Designing a nanobody against an antibiotic biosynthesis monooxygenase

The site on this antibiotic biosynthesis monooxygenase posed a mixed chemical problem. An exposed strand offered backbone groups for hydrogen bonding, nonpolar side chains lay between it and a neighbouring helix, and lysines and glutamates lined the rim. A binder had to accommodate all three in a small space.

Target sequence: MVKKAIWVMLKAKPGKEAEVEAFLSQGGAMANEEPLTVNWYGVKIAPGMYGVFDTFADEEGRDAHLNGEIAKALMASAPDLFSNEIKIEKMEVLASK

Starting nanobody: EVQLLESGGGEVQPGGSLRLSCAASGFTFSDYGMSWYRQAPGKQREWVSTIFTSGLPAYAESVKGRFTISRDNAKNTLYLQMSSLRAEDTAVYYCAKPPSPNIERFGSGGSDAYWGQGTLVTVKP

Predicted complex (target, then binder):
Amino acid sequence: MVKKAIWVMLKAKPGKEAEVEAFLSQGGAMANEEPLTVNWYGVKIAPGMYGVFDTFADEEGRDAHLNGEIAKALMASAPDLFSNEIKIEKMEVLASK
Amino acid sequence: EVQLLESGGGEVQPGGSLRLSCAASGFTFSDYGMSWYRQAPGKQREWVSTIFTSGLPAYAESVKGRFTISRDNAKNTLYLQMSSLRAEDTAVYYCAKPPSPNIERFGSGGSDAYWGQGTLVTVKP
């Protein structure tokens, strides 16, 4: 059962939309290598607007993800890909199926 | 009350080093990711570096390999070790705290952050 989550809003720089979508696809593939990351969703909200929603059983799993390779890749790529302030919003899951 | 007090600024020759400190009080320091921003005269404030609660650092491309962010949770102090300083690093440097412990930030922005008064770094031409 998942109890913890992260949400990150990502706004692509003009002309970087294809690169951002590729980055999110790679993030999904990398998430398969994270045993404590239960769900990981890269989503498109609107043209140029994206997000990542991921879930964990507990704080330990969430901390492991934030110290993992996906988080490192996001931080390294952010200056080239995104125009927004990147906020990693830590959440509690109130309901899931 | 939240207080962020930057220090360690000064004049330095190109290629030199400085270590900035930010003494924090009025909140549980270890619960927050902390950031450095800077503002050169006539320029917009820009993000420099963030250290997350996990200890993971992030850096702006312009400072990668030259600056090291760190924190000492026992002393409620944030640090920025700057080396290989260049003229374009001349700016007022600000310590920044996000509005809640649930938010970790990097990159541009920070308009809703709590800021210190800043410490001036001048790299001589």
């Amino acid at each position: 059962m998942v109890k913890k989550a992260i949400w990150v809003m990502l706004k692509a720089k003009p002309g970087k939309e294809a690169e951002v979508e590729a980055f999110l696809s790679q993030g999904g593939a990398m998430a398969n290598e994270e045993p404590l990351t239960v769900n990981w969703y890269g989503v498109k909200i609107a043209p140029g607007m994206y997000g990542v929603f991921d879930t964990f059983a507990d704080e330990e799993g969430r901390d492991a993800h934030l110290n993992g390779e996906i988080a490192k890749a996001l931080m390294a790529s952010a200056p080239d890909l995104f125009s927004n302030e990147i906020k990693i919003e830590k959440m509690e899951v109130l309901a899931s199926k | 009350e939240v207080q962020l007090l930057e220090s360690g600024g000064g004049e330095v020759q190109p290629g030199g080093s400085l270590r900035l400190s930010c003494a924090a009080s009025g909140f549980t320091f270890s619960d927050y990711g902390m950031s450095w921003y800077r503002q050169a005269p006539g320029k917009q404030r820009e993000w420099v570096s963030t250290i997350f609660t996990s200890g993971l650092p992030a850096y702006a491309e312009s400072v990668k390999g030259r600056f090291t962010i760190s924190r000492d949770n026992a002393k409620n102090t944030l640090y920025l070790q700057m080396s290989s300083l260049r003229a374009e690093d001349t700016a007022v440097y600000y310590c920044a705290k996000p509005p809640s412990p649930n938010i970790e930030r990097f990159g541009s922005g920070g308009s809703d952050a709590y800021w210190g008064q800043g410490t001036l770094v001048t790299v001589k031409p």

All structures and outcomes here were computed rather than measured, with each effect on binding inferred from the interface of a predicted complex. Numbering runs sequentially along each chain, not by an antibody scheme.

In the starting model, the binder's CDR3 loop ran along the strand, with N102, E104 and F106 making backbone hydrogen bonds to target K90, I88 and I86, respectively. In CDR2, binder F52, L56 and A58 gathered around the target's helix residue M75. Each trial introduced mutations into the best nanobody so far, called the parent.

Trial 1 combined F106I, S108Y and G110Y in CDR3, and predicted affinity was lower. F106 had rested against target L74, M75, A78 and I86, S108 had grazed target S83 to E85, and the G110 backbone had bonded to that glutamate. The variant could not be placed reliably, so a lost aromatic ring and crowding by tyrosines were only possible explanations.

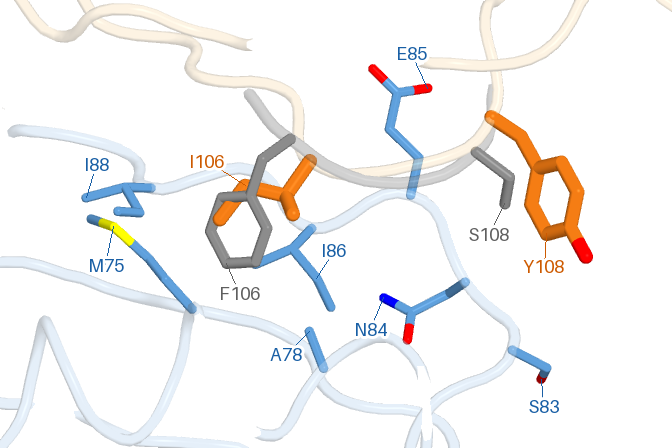
F106I and S108Y laid onto the parent's pose near target M75, A78, E85 and I86, with old side chains gray, new ones orange and target residues blue. Here and below, any dashes link polar atoms that lie close in one sampled model; the text follows the consensus of the predictions, so the two can differ.

Trial 2 introduced I103V, G107L and S108N, giving higher predicted affinity and a new parent. V103 kept its predecessor's contact with target K87 and added E89. Where glycine had made no lasting contact, L107 reached target A78, P79, F82 and I86, and N108 bonded to the backbone of target S83. Binder E104 lost its packing against target K90 but kept the salt bridge. Covering more nonpolar surface plausibly helped, though the mutations were not separated here.

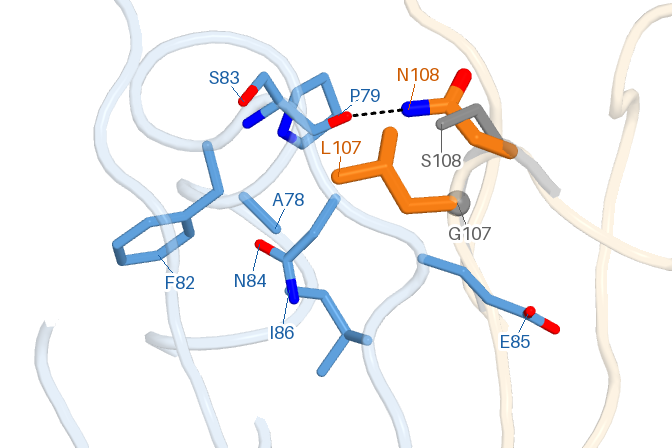
G107L and S108N beside target A78, P79, F82, S83 and I86.

Trial 3 made A58I, L107F and G109A, and predicted affinity was much lower. A58 had sat against target M75, L107 had covered the patch around target P79, and G109 had brushed target E85. Every replacement was larger, which suggested crowding, but no dependable model showed where.

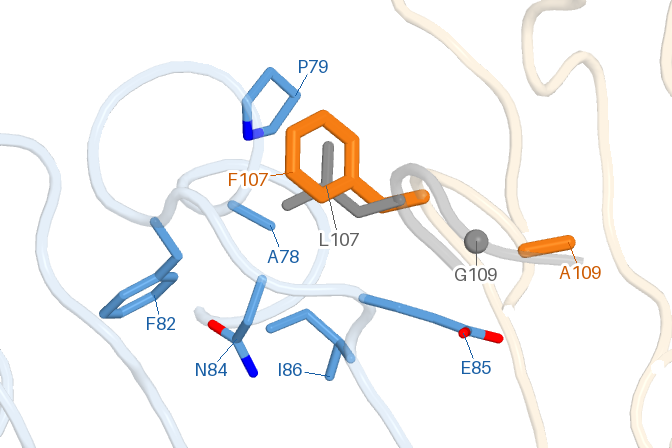
L107F and G109A near target A78, P79, F82 and E85.

In trial 4, A58S, V103T and L107G left predicted affinity about the same, and the parent stayed. S58 added a hydrogen bond to the backbone of target M75, and T103 added one to target E89. Meanwhile, the leucine's packing disappeared, as did the bond from binder N108 to target S83. The polar gains may have offset these losses.

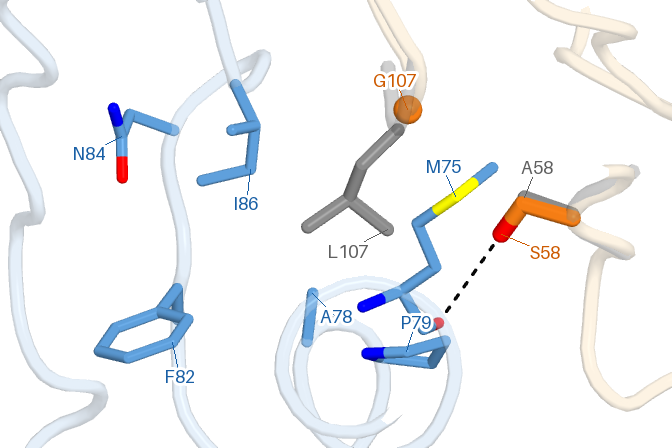
L107G and A58S with target M75, A78, P79 and I86.

Trial 5 tested F52K, R105D and G109Y, with far lower predicted affinity. F52 had contacted target M75 and I88, R105 had formed a salt bridge with target E85, and G109 had lain at that glutamate's edge. No trustworthy pose emerged. Putting lysine on nonpolar surface or aspartate beside a glutamate could have been costly, as could the tyrosine's bulk.

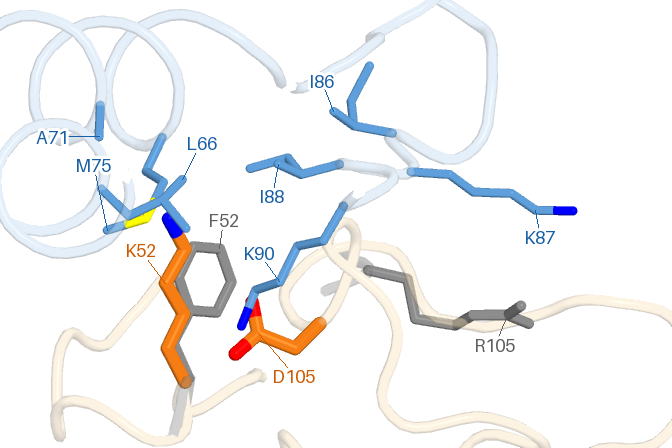
R105D and F52K laid onto the parent's pose near target M75, K87 and I88.

Trial 6, A113L alone, made no appreciable difference to predicted affinity and was not kept. Neither side chain at this CDR3 position held a contact with the target, so the added nonpolar surface apparently had nothing to cover.

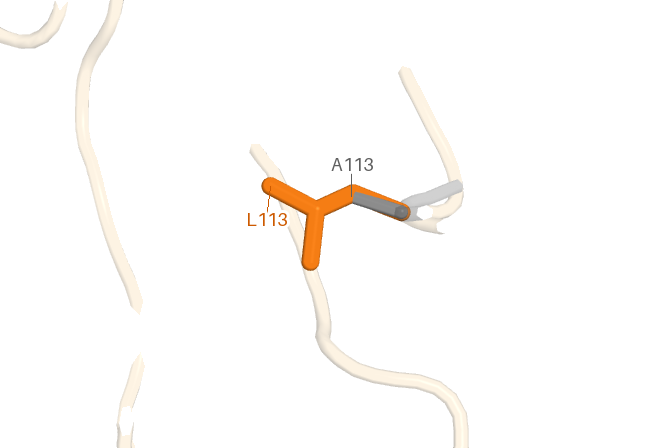
A113L, with no target residue close enough to draw.

With G109S in trial 7, predicted affinity was lower. The glycine had only skimmed target E85, and the variant's placement was uncertain, so contacts did not explain the result. The loop, with this parent's neighbouring residues, may have depended on glycine's flexibility.

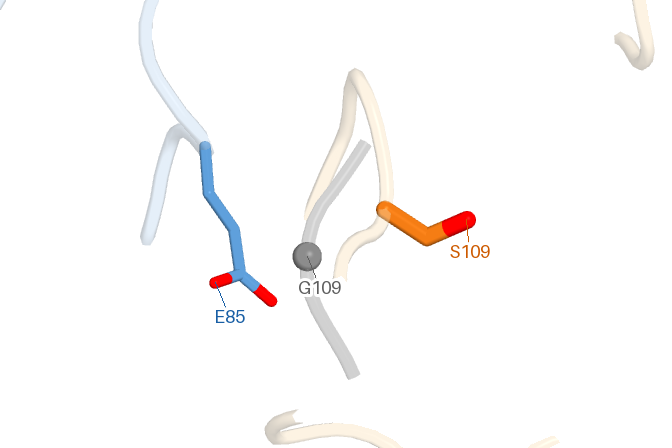
G109S beside target E85.

Trial 8 brought together V103T, E104Y and R105W, and predicted affinity came out much lower. V103 had lain against target K87 and E89, while E104 and R105 had formed salt bridges with target K90 and E85. Neutral aromatics could not preserve those charge pairs and might have disturbed the strand pairing, although there was no reliable pose to confirm it.

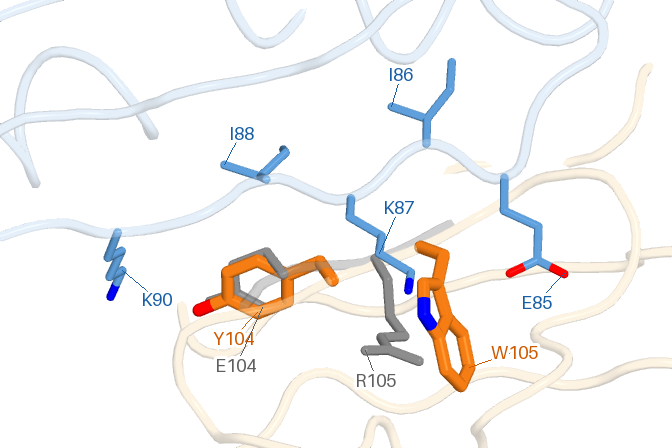
R105W and E104Y along target E85, K87, I88 and K90.

In trial 9, L56W, Y59L and N108F also gave far lower predicted affinity. L56 had fitted against target N67, K72 and M75, Y59 had just reached target P79, and N108 had bonded to target S83. The variant's binding mode was unresolved. Tryptophan may have been too large beside the helix, but the other mutations could equally have contributed.

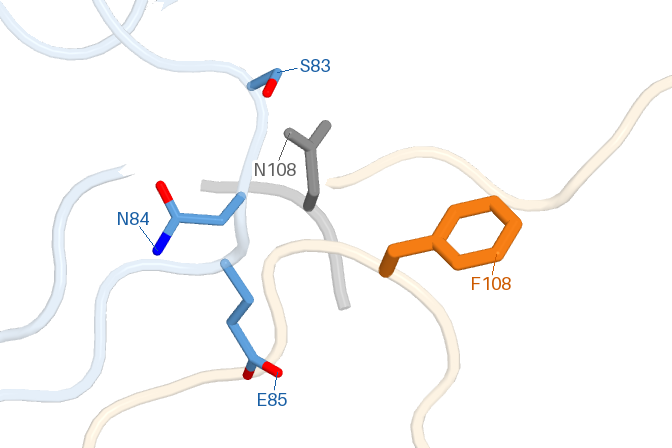
N108F laid onto the parent's pose near target S83, N84 and E85.

Trial 10 combined R105V, N108G and G109S, and its higher predicted affinity made it the parent. V105 still touched target E85, giving up the salt bridge but also removing a positive charge near target K87. G108 lost the bond to target S83, while the S109 backbone gained one to E85. Elsewhere, binder W47 met target P79, F106 reached target I88, and D112 formed a salt bridge with target K87, although L107 left target F82. Since G109S alone had been unfavorable, its effect seemed to depend on its neighbours; perhaps the new glycine supplied flexibility one position earlier.

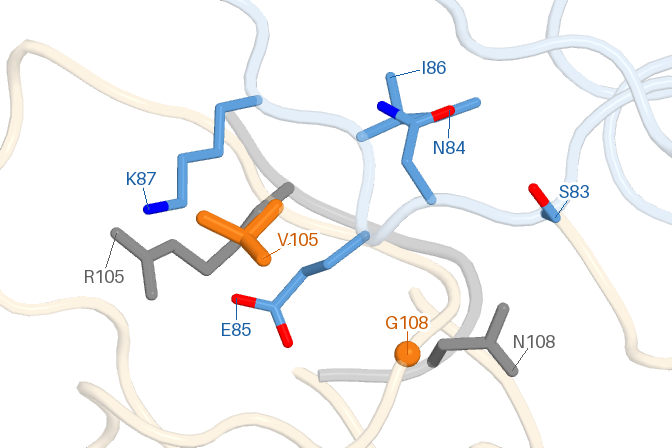
R105V and N108G near target S83, E85 and K87.

Trial 11 made N102Y, which left predicted affinity essentially unchanged and was not carried forward. Both residues made the same backbone hydrogen bond with target K90. A contact made through the main chain probably placed few demands on the side chain here.

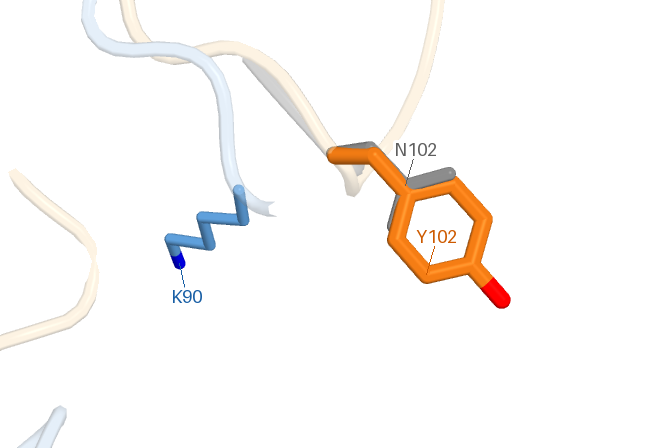
N102Y beside target K90.

After S54H, V105N and F106V in trial 12, predicted affinity was much lower. S54 had lightly touched target L66 and N67, V105 had leaned on target E85, and F106 had nestled among target L74, A78, I86 and I88. Valine may have been too short to fill that space, but three simultaneous mutations and an uncertain pose left the cause open.

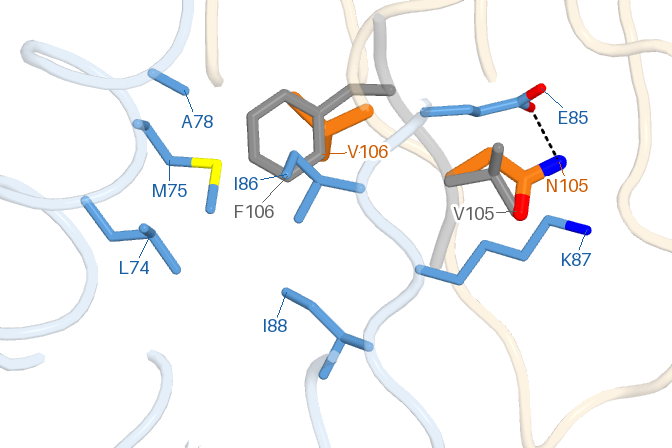
F106V and V105N with target L74, A78, E85, I86 and I88.

Trial 13 introduced S100D in CDR3; predicted affinity was higher, and the variant became the parent. Neither serine nor aspartate made a persistent target contact, although binder V103 regained its packing against target E89. Direct contacts did not explain the gain, which might have come from a change in loop shape or overall charge.

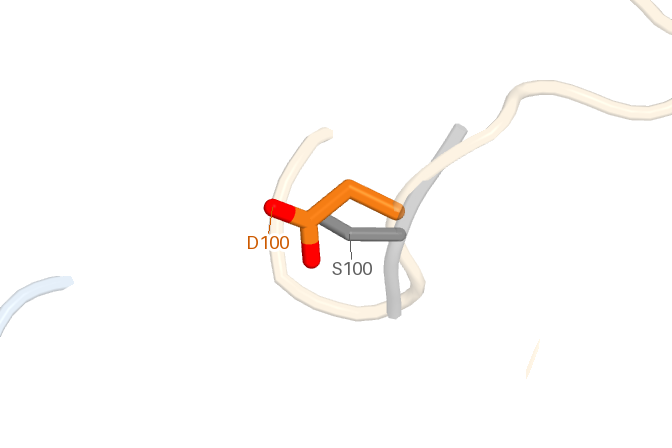
S100D, with no target residue near enough to be shown.

Trial 14 tested T53E, G110H and S111K, and predicted affinity was far lower. E53 gained a salt bridge with target K90 but also approached the like-charged target D63. H110 kept the backbone bond to target E85, which K111, like the serine, only grazed. Binder S54 gained a bond to target N67, while V103 lost target E89. Charge repulsion may have contributed, and the new salt bridge evidently did not compensate for the combined costs.

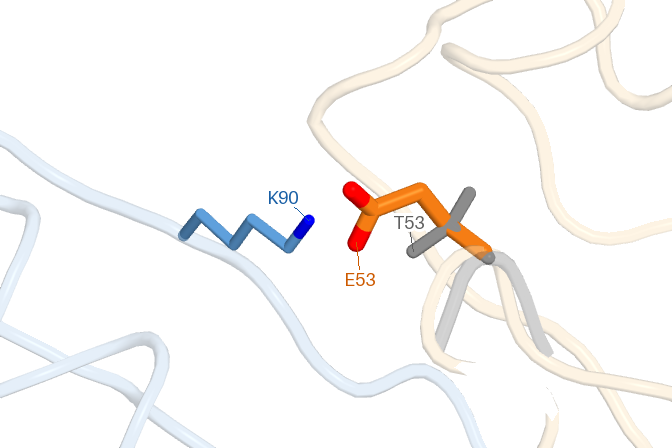
T53E beside target K90.

In trial 15, L56S alone lowered predicted affinity. Leucine had lain across target N67, K72 and M75, whereas serine scarcely reached the latter two. This part of the helix appeared to favor a side chain long enough to cover the methionine and the lysine's hydrocarbon stem.

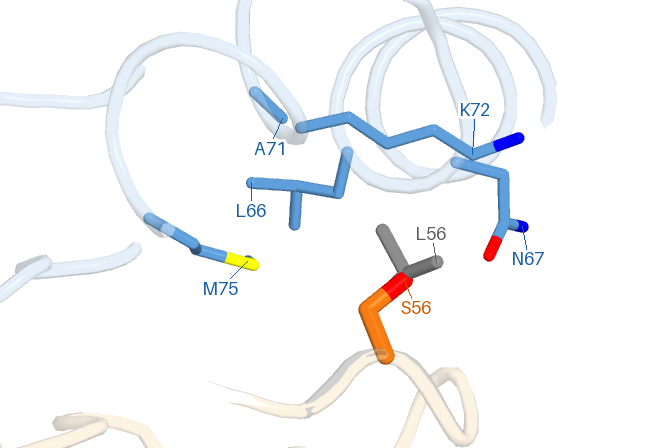
L56S near target N67, K72 and M75.

Trial 16, G108Q, gave much lower predicted affinity. Glycine had hardly touched the target, whereas glutamine bonded to the backbone of target F82 and lay against N84 and E85. However, binder F106 lost target I88, and L107 lost target A78. The new peripheral contacts seemed to come at the expense of more valuable nonpolar packing.

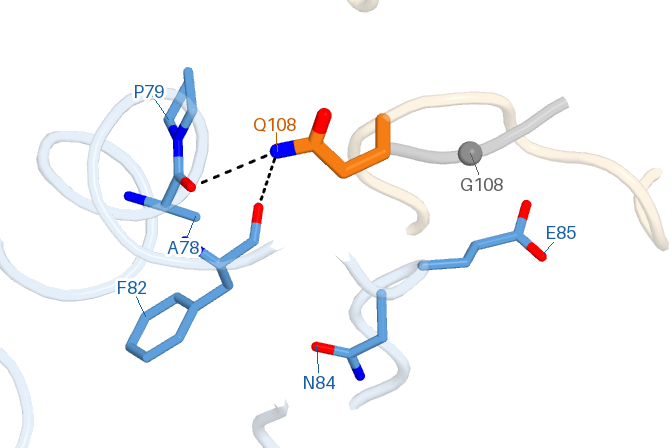
G108Q with target A78, F82, N84 and E85.

Trial 17 made L107G on its own, and predicted affinity was lower. Packing against target A78, P79 and I86 vanished, leaving a faint touch on E85, while binder S54 gained a bond to target N67. This supported a contribution from the leucine and suggested that the accompanying mutations in trial 4 had masked its loss.

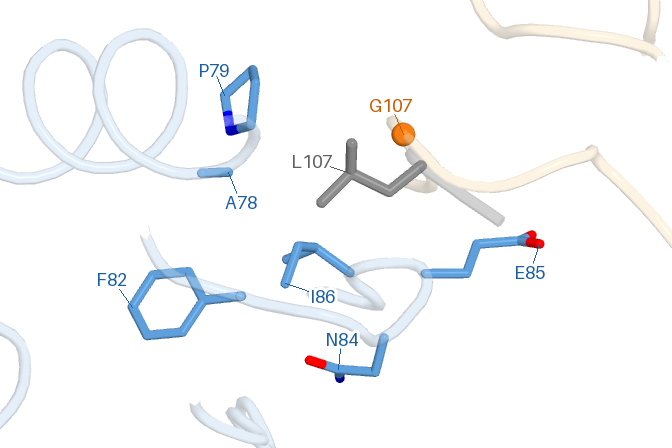
L107G near target A78, P79 and I86.

With F106N in trial 18, predicted affinity was far lower. Phenylalanine had contacted target A78, I86 and I88, but asparagine turned to target E85 and K87, and the backbone bond to I86 was lost. The nanobody shifted: L56 left target K72 and M75 for D63, V103 left target E89, and binder F52 and E61 met target L66 and A76. The ring thus appeared to anchor the whole arrangement.

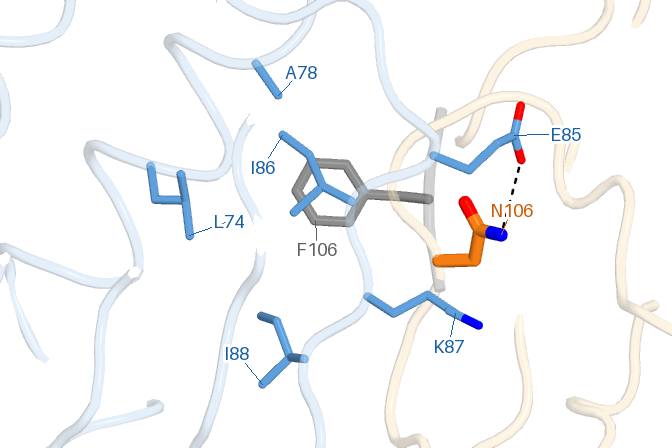
F106N among target A78, E85, I86, K87 and I88.

Trial 19 combined L56S, G108S and S109G, and predicted affinity was much lower. S56 bonded to target N67 and still touched M75, but lost K72. S108 gained a bond to target E85 as position 109 lost its own. The drop exceeded that for L56S alone, suggesting that the order of glycine and serine in the loop also mattered.

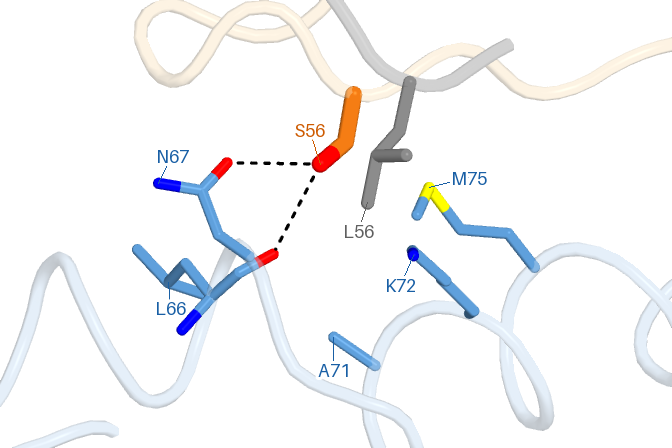
L56S with target L66, N67, K72 and M75.

The best design came from trial 13 and carried S100D, I103V, R105V, G107L, S108G and G109S relative to the start. Its predicted affinity was much higher than the starting nanobody's, and its interface was modelled with moderate confidence.

Final sequence: EVQLLESGGGEVQPGGSLRLSCAASGFTFSDYGMSWYRQAPGKQREWVSTIFTSGLPAYAESVKGRFTISRDNAKNTLYLQMSSLRAEDTAVYYCAKPPDPNVEVFLGSGSDAYWGQGTLVTVKP

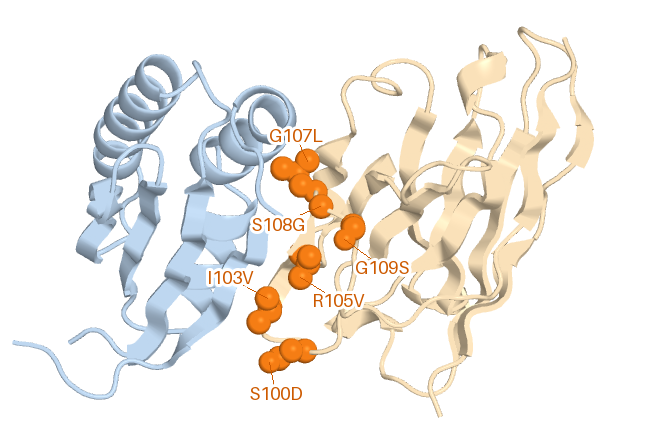
The whole final complex, with the target pale blue, the binder pale orange and side chains that differ from the start as orange spheres.

Overall, the predictions favored a binder that paired its backbone with the target's strand through positions 102, 104 and 106 and covered the adjacent nonpolar surface. That meant an aromatic F106 against target A78, I86 and I88, an aliphatic L107 beside target P79, and L56 on the helix, with F52 and A58 also surrounding target M75. At the rim, the favored design paired E104 with target K90, laid valines 103 and 105 against the strand's charged side chains, and bonded to target E85 through the backbones of S109 and G110. Glycine at 108 and aspartate at 100 seemed to help indirectly.

The predictions argued against small or polar replacements at binder positions 56, 106 and 107, and against glutamine at 108. Less certainly, they discouraged adding several bulky residues at once or placing an acid near target D63. Extra polar contacts were generally a poor trade when they displaced the central nonpolar packing.